Mutating an antibody Fv against a carrier domain-containing protein

The target was a carrier domain-containing protein from Ruminiclostridium, possibly one domain of it, with the sequence: MNEEIFQRLQKIFFTRFNIDFKSKSTMDYEKHLLGEDWGLKPRDLLVLFIDIESQFGISISEKEIERGNFSSINNLVRIISTETACKIGCGMR

The starting Fv, with VH and VL each numbered sequentially, was: VH: EVQLLESGGGLVQPGGSLRLSCAASGFNFGSSLMSWVRQAPGKGLELVSDILELGRRVATYYSDSVKDRFTISRDDSKNTLYLQMNSLRAEDTAVYYCTVQQQSYLDYWGQGTLVTVSS VL: DIQLTQSPSSLSASVGDRVTITCRASQSLNDNIGISLHWYQQKPGKAPKLLIYRVSNLASGVPSRFSGSGSGTDFTLTISSLQPEDFATYYCQHDGTGDLTFGGGTKVEIK

Predicted starting complex, target first:
Amino acid sequence: MNEEIFQRLQKIFFTRFNIDFKSKSTMDYEKHLLGEDWGLKPRDLLVLFIDIESQFGISISEKEIERGNFSSINNLVRIISTETACKIGCGMR
Amino acid sequence: EVQLLESGGGLVQPGGSLRLSCAASGFNFGSSLMSWVRQAPGKGLELVSDILELGRRVATYYSDSVKDRFTISRDDSKNTLYLQMNSLRAEDTAVYYCTVQQQSYLDYWGQGTLVTVSS
Amino acid sequence: DIQLTQSPSSLSASVGDRVTITCRASQSLNDNIGISLHWYQQKPGKAPKLLIYRVSNLASGVPSRFSGSGSGTDFTLTISSLQPEDFATYYCQHDGTGDLTFGGGTKVEIK
């Protein structure tokens, strides 16, 4: 897991949702954000999506959303890492 | 172009039920946050309920004023959002707007449907 | 819980006037991510229409006479030269932490 991305997600979750990752285990990072362990509401996911695009300067593909991959901390780290790498590599064509 | 058309409003007695519909087009229905927002006559705006589908999971939210009485649902095959309203009270009298948020704010609104709860 | 208080609740103005509407939050909305405070216009019998998003950004198709500003707890919507079509009710709205909330509205009337 990319540690820098993880640390920035921790800040977003604390700032927006008052959720401290210190109360979580590594097993929780695979659990769905809408599940009881994270307890996010539908509107919280919209806010999170917008914050991630803004904070990381990326555009999350509609396919990731349609496939249901905007779902867990580990999936968010993967999506952000992929989109950040594509932004650098795609620009080199 | 995004289009939202509400229907199903009307006059109903206290304790009665109504089902509101919102026919939607011009956007990806299955991945959008959809909401019902209401406005009592001469009053401000109030969020009633949200629904979001991500993959196979559906998440809903209800304001405290309607929780356990109202049910939000969607039918993706018909691109239609529903609000089932049970145990209606006088304070539920309002214009009900269907809304869609794809990025951040409430930038798409239907024209509204009036619900009047009166003896 | 964040509450939004608009002032004035109503005002009377003439075409060409400069109009300023205030929205005050019950606590600071500043954060390191951004301020999710928005402005809507509603004409009688119509649905609200987005004017300004994230404090100061004009929505598509909104005339440049509309502007927004503010930080902390105090936010303003300004109409630099009021036009006949601008007589309406204006709402601020916040959707950051907690529930989505609206201000009580400010009705702008013909003097």
């Amino acid at each position: 897991m990319n540690e820098e991305i993880f640390q920035r997600l921790q800040k977003i979750f604390f700032t927006r949702f008052n959720i401290d990752f210190k109360s979580k285990s590594t097993m929780d990072y695979e659990k769905h954000l809408l599940g009881e362990d994270w307890g996010l509401k539908p509107r919280d996911l919209l806010v999170l999506f917008i914050d991630i695009e803004s904070q990381f300067g990326i555009s999350i593909s509609e396919k990731e959303i349609e496939r249901g991959n905007f779902s867990s901390i580990n999936n968010l780290v993967r999506i952000i890492s992929t989109e950040t790498a594509c932004k650098i590599g795609c620009g080199m064509r | 172009e995004v289009q939202l058309l509400e229907s199903g409003g009307g006059l109903v007695q206290p304790g009665g039920s109504l089902r509101l519909s919102c026919a939607a087009s011009g956007f990806n229905f299955g991945s959008s946050l959809m909401s019902w927002v209401r406005q009592a006559p001469g009053k401000g705006l109030e969020l009633v309920s949200d629904i979001l589908e991500l993959g196979r999971r559906v998440a809903t939210y209800y304001s405290d004023s309607v929780k356990d009485r109202f049910t939000i649902s969607r039918d993706d095959s018909k691109n239609t959002l529903y609000l089932q309203m049970n145990s209606l009270r006088a304070e539920d009298t309002a214009v009900y707007y269907c809304t869609v948020q794809q990025q951040s704010y409430l930038d798409y609104w239907g024209q509204g449907t009036l619900v009047t709860v009166s003896s | 819980d964040i509450q939004l208080t608009q002032s004035p609740s109503s005002l009377s103005a003439s075409v060409g006037d400069r109009v300023t509407i205030t929205c005050r939050a019950s606590q600071s909305l500043n954060d390191n991510i951004g301020i999710s405070l928005h402005w809507y216009q509603q004409k009688p019998g119509k649905a609200p229409k987005l004017l300004i998003y994230r404090v100061s950004n004009l929505a598509s198709g909104v005339p440049s006479r509309f502007s927004g500003s503010g930080s902390g707890t105090d936010f303003t919507l300004t109409i630099s030269s009021l036009q006949p079509e601008d007589f309406a009710t204006y709402y601020c709205q916040h959707d950051g932490t907690g529930d989505l909330t609206f201000g009580g509205g400010t009705k702008v009337e013909i003097k």

All complexes were modeled, and all binding outcomes are predictions drawn from them rather than measurements.

The first variant, VH D50S, showed a large loss in predicted binding relative to the starting design. Asp50, in CDR-H2, had formed a salt bridge with Arg43 on a target helix. Serine is shorter and uncharged, and without that pairing the Fv could not be placed reliably on the target.

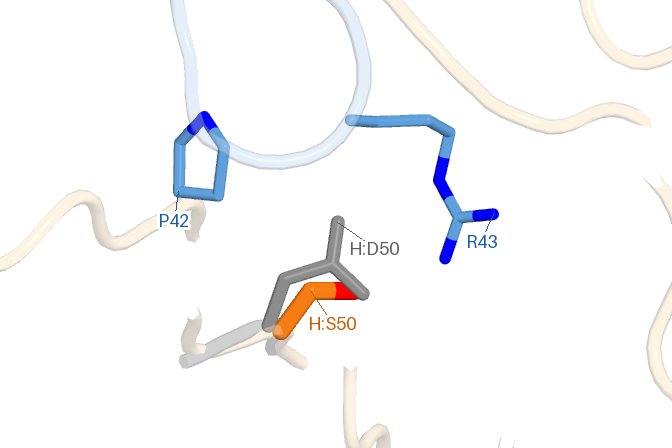
VH D50S laid onto the earlier pose, with the old side chain gray, the new one orange, and target Pro42 and Arg43 blue. These views use one predicted model apiece and draw its polar contacts as dashes; some don't hold up in repeat predictions, and the text doesn't count them.

VH D50H made the Fv bind far worse in the prediction. Histidine can form hydrogen bonds, but it offers target Arg43 no negative charge. No dependable pose emerged.

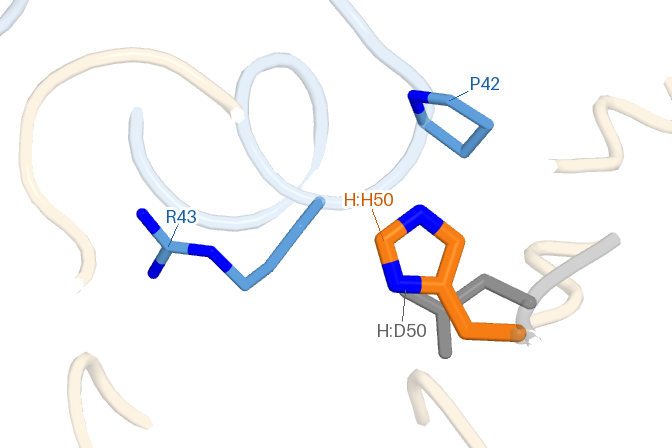
VH D50H with target Pro42 and Arg43.

VH D50M probably left the Fv binding much less tightly. Methionine put a nonpolar chain where a carboxylate had met target Arg43, presumably leaving the arginine's charge poorly compensated. The arrangement of the complex became uncertain.

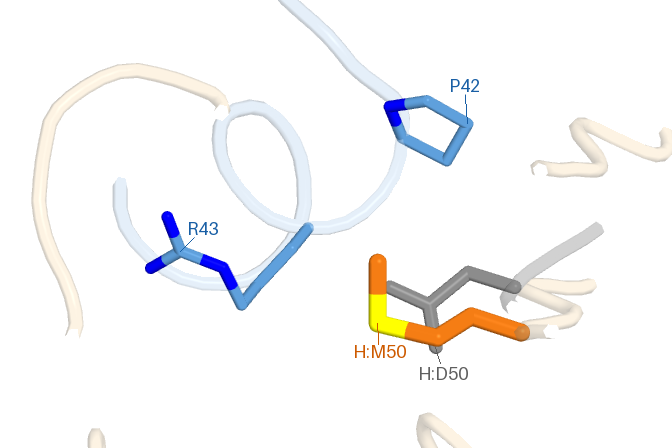
VH D50M with target Pro42 and Arg43.

With VH G55R, the predicted interaction suffered. Gly55, in CDR-H2, had grazed target Ile65, Glu66 and Gly68, at the end of a helix. Although arginine might have paired with the glutamate, the variant found no settled pose. The loop may need glycine's small size or backbone freedom here.

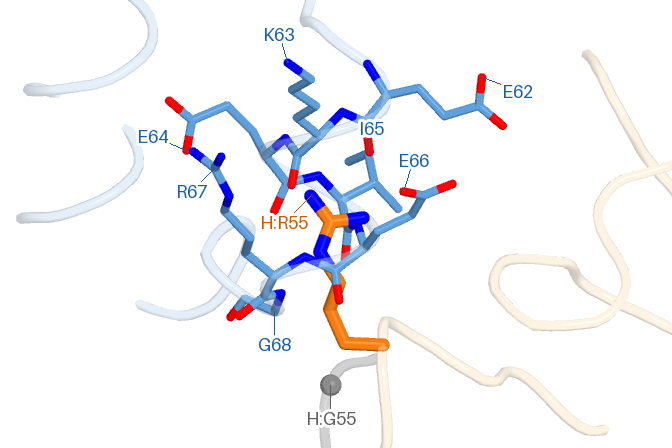
VH G55R laid onto the earlier pose, near target Glu62 through Gly68.

The calculations indicated that VH L33P strongly disfavored complex formation. Leu33, in CDR-H1, had rested against target Pro42, Arg43 and Leu46. Proline lacks leucine's reach and constrains the backbone, either of which could explain why the Fv no longer docked convincingly.

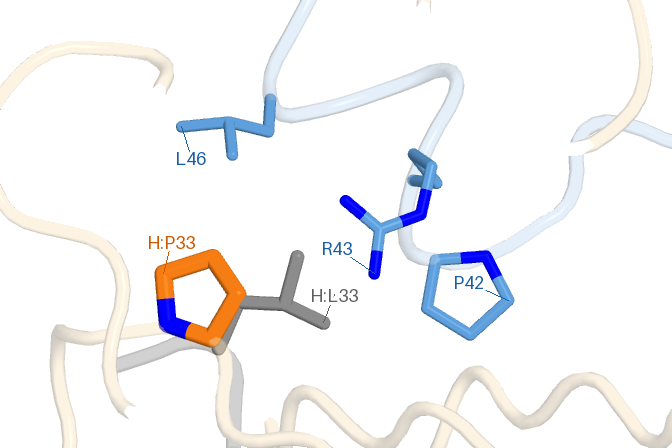
VH L33P laid onto the earlier pose, beside target Pro42, Arg43 and Leu46.

The VH S35K variant was predicted to bind far less tightly than the running best, still the starting design. Ser35, in CDR-H1, had hydrogen-bonded to target Arg43. Lysine likely crowded that site while bringing like charges together, and the model gave no trustworthy placement.

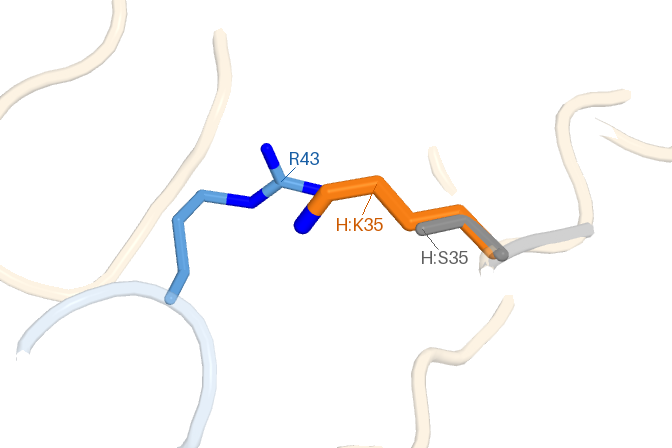
VH S35K laid onto the earlier pose, beside target Arg43.

For VH S104G, the result was a loss in computed binding. Ser104, in CDR-H3, had lain against target Ile50. Glycine removed that small side chain and may have loosened the loop, although the pose was too uncertain to tell which mattered.

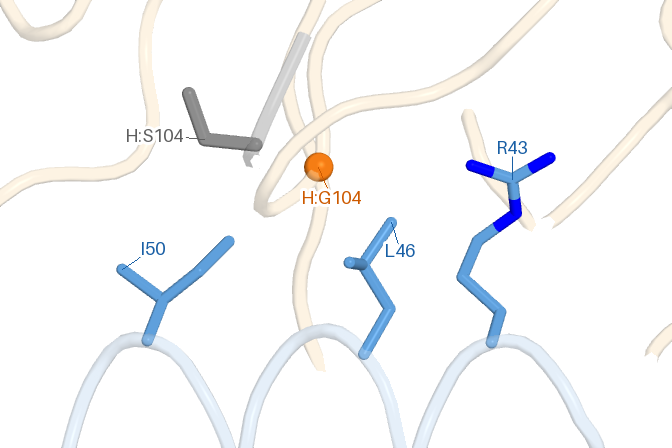
VH S104G laid onto the earlier pose, near target Arg43, Leu46 and Ile50.

Together, VH Q101E and VL T97E made little difference to predicted binding. In CDR-H3, Glu101 turned glutamine's hydrogen bond with target Arg43 into a salt bridge and stayed against Leu46. In CDR-L3, Glu97 only skimmed the target, as threonine had.

Elsewhere, the VL Gly98 backbone gained a hydrogen bond to target Asp44, while VL Asp99 lost its salt bridge to Lys41. VH Leu52 also came away from target Leu45, and VL Asp31 from Thr15. Gains and losses may have canceled, and neither mutation was kept.

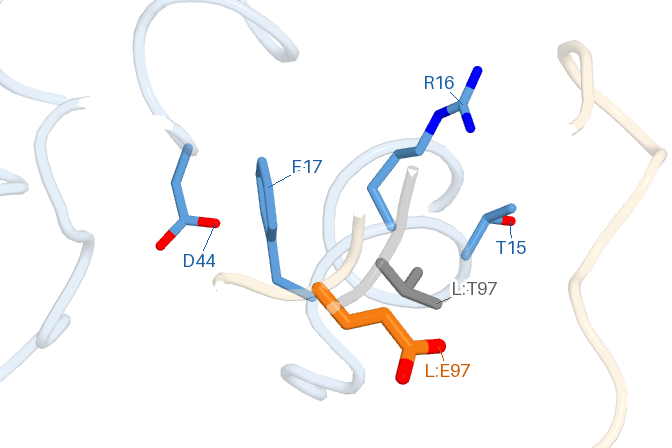
VL T97E with target Thr15, Arg16, Phe17 and Asp44.

VH A59V was expected to leave the Fv binding less tightly. Ala59, in CDR-H2, had fitted against target Leu34 and Pro42. Valine suits such nonpolar neighbors chemically, so the absence of a clear pose suggested too little room for its branched side chain.

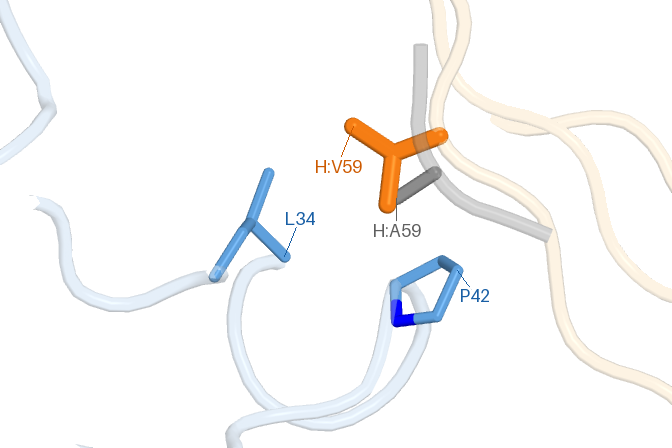
VH A59V laid onto the earlier pose, beside target Leu34 and Pro42.

The modeled interaction suffered greatly with VH S35Y. Tyrosine retained a hydroxyl, but carried it on a large ring where serine had bonded to target Arg43. As with lysine, the pose was unreliable, pointing to bulk as the shared problem.

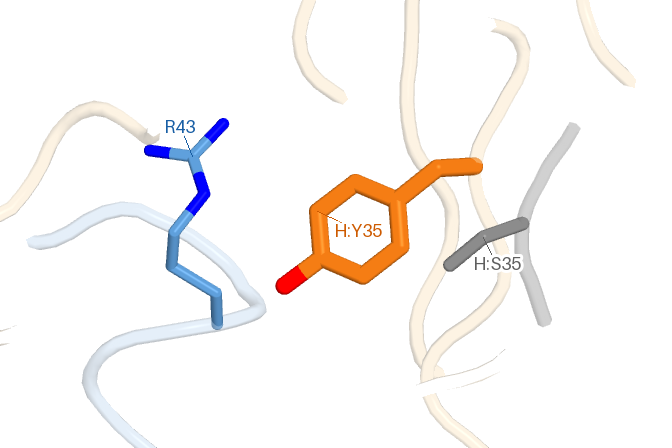
VH S35Y with target Arg43.

Combining VH L33W with VL G34Y heavily disfavored complex formation in the calculations. VH Leu33 had covered target Pro42, Arg43 and Leu46, while VL Gly34, in CDR-L1, had made a backbone hydrogen bond to Arg16. Either aromatic replacement could have obstructed the fit. No credible complex resulted, and their effects could not be separated.

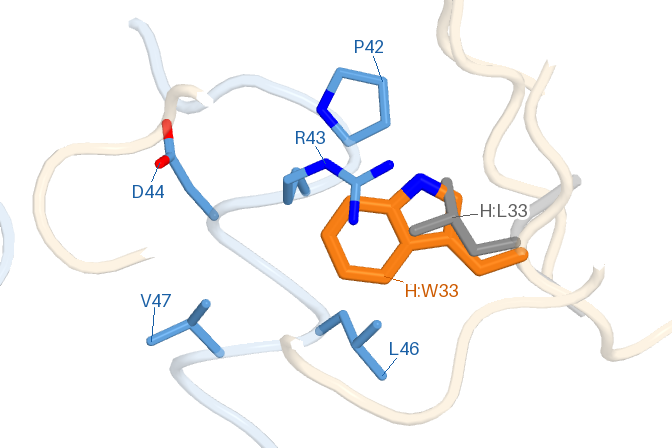
VH L33W laid onto the earlier pose, near target Pro42, Arg43, Asp44, Leu46 and Val47.

The VH D50K variant bound far less tightly than the running best, according to the model. Reversing the charge replaced attraction to target Arg43 with likely repulsion, and the Fv's position was left unresolved.

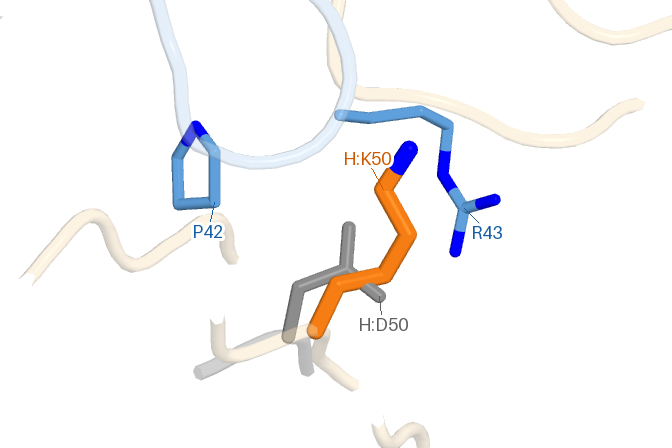
VH D50K laid onto the earlier pose, beside target Pro42 and Arg43.

VH D50G produced a large predicted loss, again without a well-defined pose. Small, polar, nonpolar and positive replacements had now all fared alike. Their common feature was the missing carboxylate, implying that the salt bridge to target Arg43 anchored the complex.

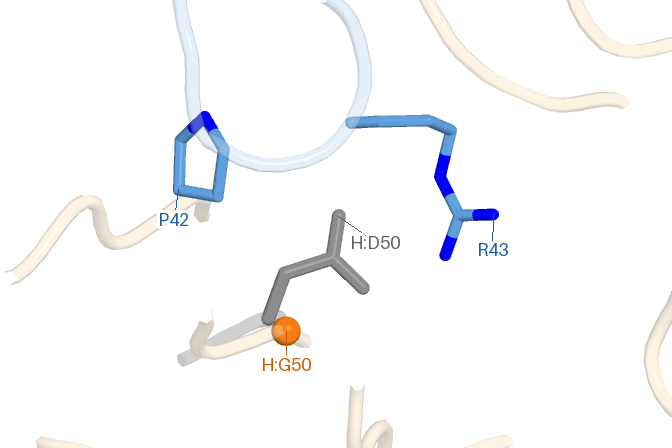
VH D50G laid onto the earlier pose, beside target Pro42 and Arg43.

VH R56P made the Fv bind far better in the prediction, and this variant became the running best. Arg56, in CDR-H2, had held no steady contact, and proline only brushed target Glu66 and Gly68. VL Gly98 gained a backbone hydrogen bond to target Asp44 as VL Asp99 lost its bridge to Lys41, but that exchange had also occurred in the Q101E and T97E variant without net benefit. The contacts therefore explained little. Proline may instead have stiffened the loop in a shape suited to the target.

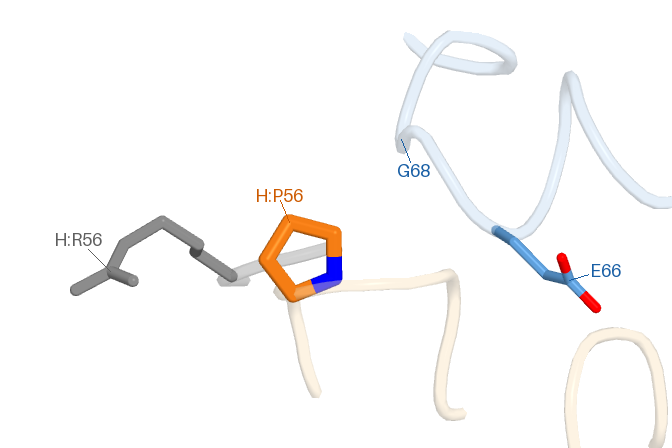
VH R56P with target Glu66 and Gly68.

Added to that design, VL N32D and VL I33F probably left it binding more tightly, and both were carried forward. In CDR-L1, Asp32 kept asparagine's packing against target Lys11 and added a salt bridge to it. Ile33 had lain against target Ile12, Thr15, Arg16 and Gln55, with a backbone hydrogen bond to Gln55. Phe33 gave up that bond and the Arg16 contact, but kept the other packing and reached Lys11. Charge pairing or the ring's broad surface could have helped, but neither mutation was tested alone.

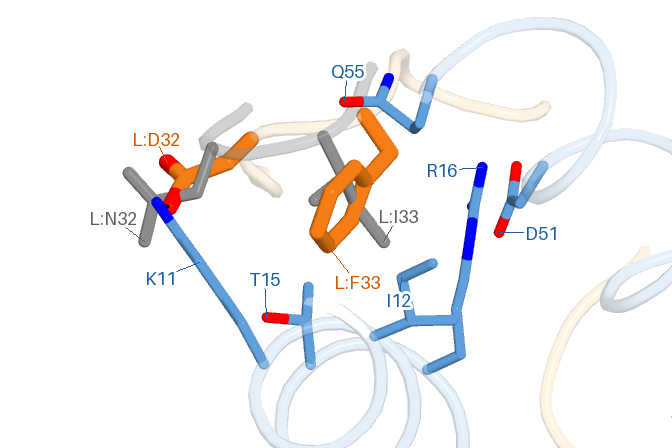
VL N32D and I33F with target Lys11, Ile12, Thr15, Arg16, Asp51 and Gln55.

With VH S31L, the predicted interaction benefited, giving a new running best. Ser31, in CDR-H1, had made no lasting contact, whereas leucine reached Leu46 and Phe49 on the target helix that carries Arg43. Covering this hydrophobic patch apparently outweighed the loss of a hydrogen bond from VH Asn28 to target Glu62.

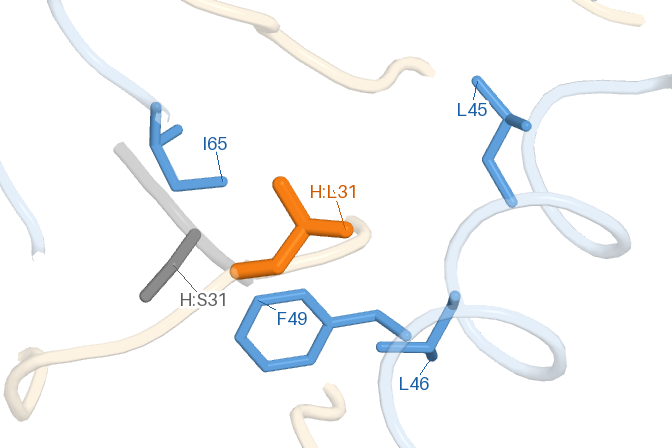
VH S31L with target Leu45, Leu46, Phe49 and Ile65.

The calculations indicated that VL D31N with VL T97R was roughly neutral toward complex formation. Asp31 had no steady contact in the running best, and asparagine settled against target Thr15. Arg97, like threonine, merely grazed target Arg16 and Asp44, while VH Arg57 gained a hydrogen bond to target His32. These additions brought no evident advantage, and the pair was not retained.

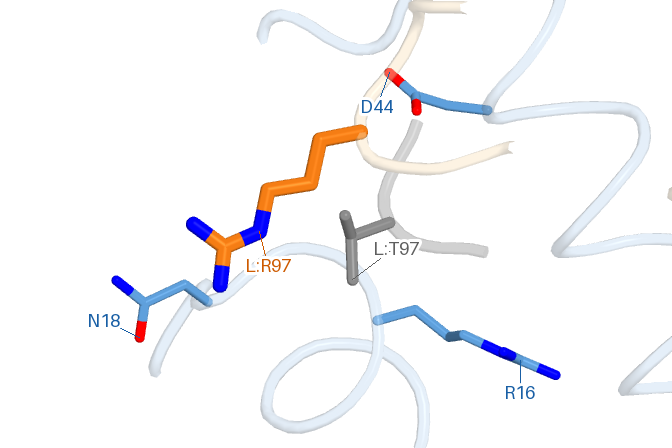
VL T97R with target Arg16, Asn18 and Asp44.

The variant carrying VH Q103L and VH S104K was predicted to bind less tightly than the running best. In CDR-H3, Leu103 stayed as marginal to target Leu46 and Ile50 as glutamine had been, and Lys104 lost serine's light touch on Ile50. VH Asn28 regained its bond to target Glu62, and VL Asp99 its bridge to Lys41. However, the backbone hydrogen bond between VH Gly55 and target Ile65 disappeared, as did a salt bridge from VL Asp95 to Arg43. Those losses may have weighed more, though neither mutation could be singled out.

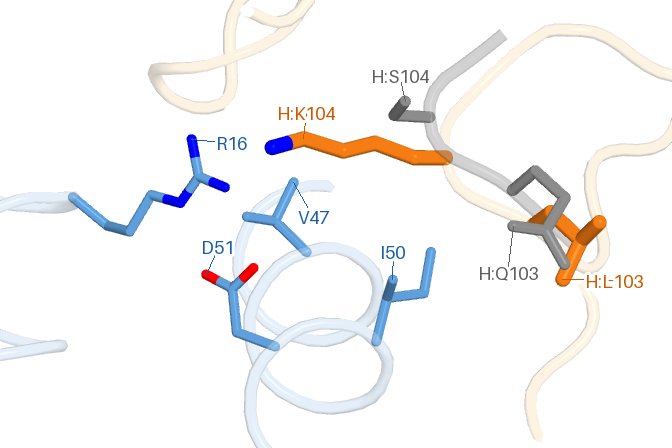
VH Q103L and S104K with target Arg16, Val47, Ile50 and Asp51.

The best design overall combined VH S31L and R56P with VL N32D and I33F. It had a confidently modeled interface and far better predicted binding than the start. Its sequence was: VH: EVQLLESGGGLVQPGGSLRLSCAASGFNFGLSLMSWVRQAPGKGLELVSDILELGPRVATYYSDSVKDRFTISRDDSKNTLYLQMNSLRAEDTAVYYCTVQQQSYLDYWGQGTLVTVSS VL: DIQLTQSPSSLSASVGDRVTITCRASQSLNDDFGISLHWYQQKPGKAPKLLIYRVSNLASGVPSRFSGSGSGTDFTLTISSLQPEDFATYYCQHDGTGDLTFGGGTKVEIK

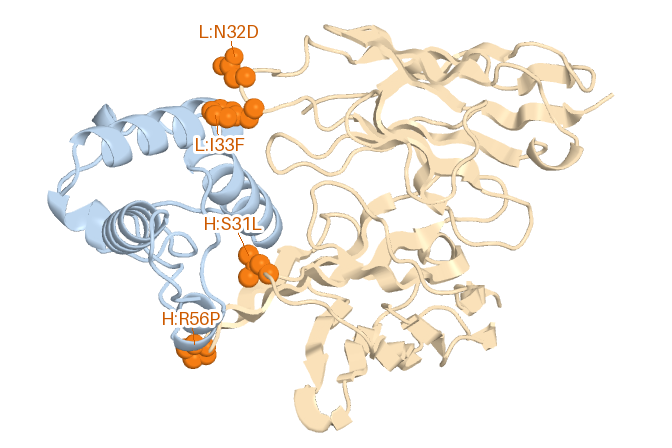
The final complex, with the target pale blue, the Fv pale orange, and side chains that differ from the start as orange spheres.

The predictions favored a binder built around target Arg43, with aspartates at VH 50 and VL 95 for salt bridges, a small serine at VH 35 and a polar partner at VH 101. Around that center, they favored leucines at VH 31, 33, 52 and 54 over target Pro42, Leu45, Leu46 and Phe49. CDR-H2 did best with glycine at 55, proline at 56 and a compact alanine at 59. On the target's Lys11 to Thr15 face, VL Asp32 and Phe33 were favored as a pair, although only the phenylalanine's packing persisted in the final model.

The changes to avoid, by these predictions, were removing the charge at VH 50, enlarging VH 35, 55 or 59, putting proline at VH 33 and trimming VH Ser104 to glycine. Paired aromatics at VH 33 and VL 34 were also disfavored, as was Leu103 with Lys104 in VH.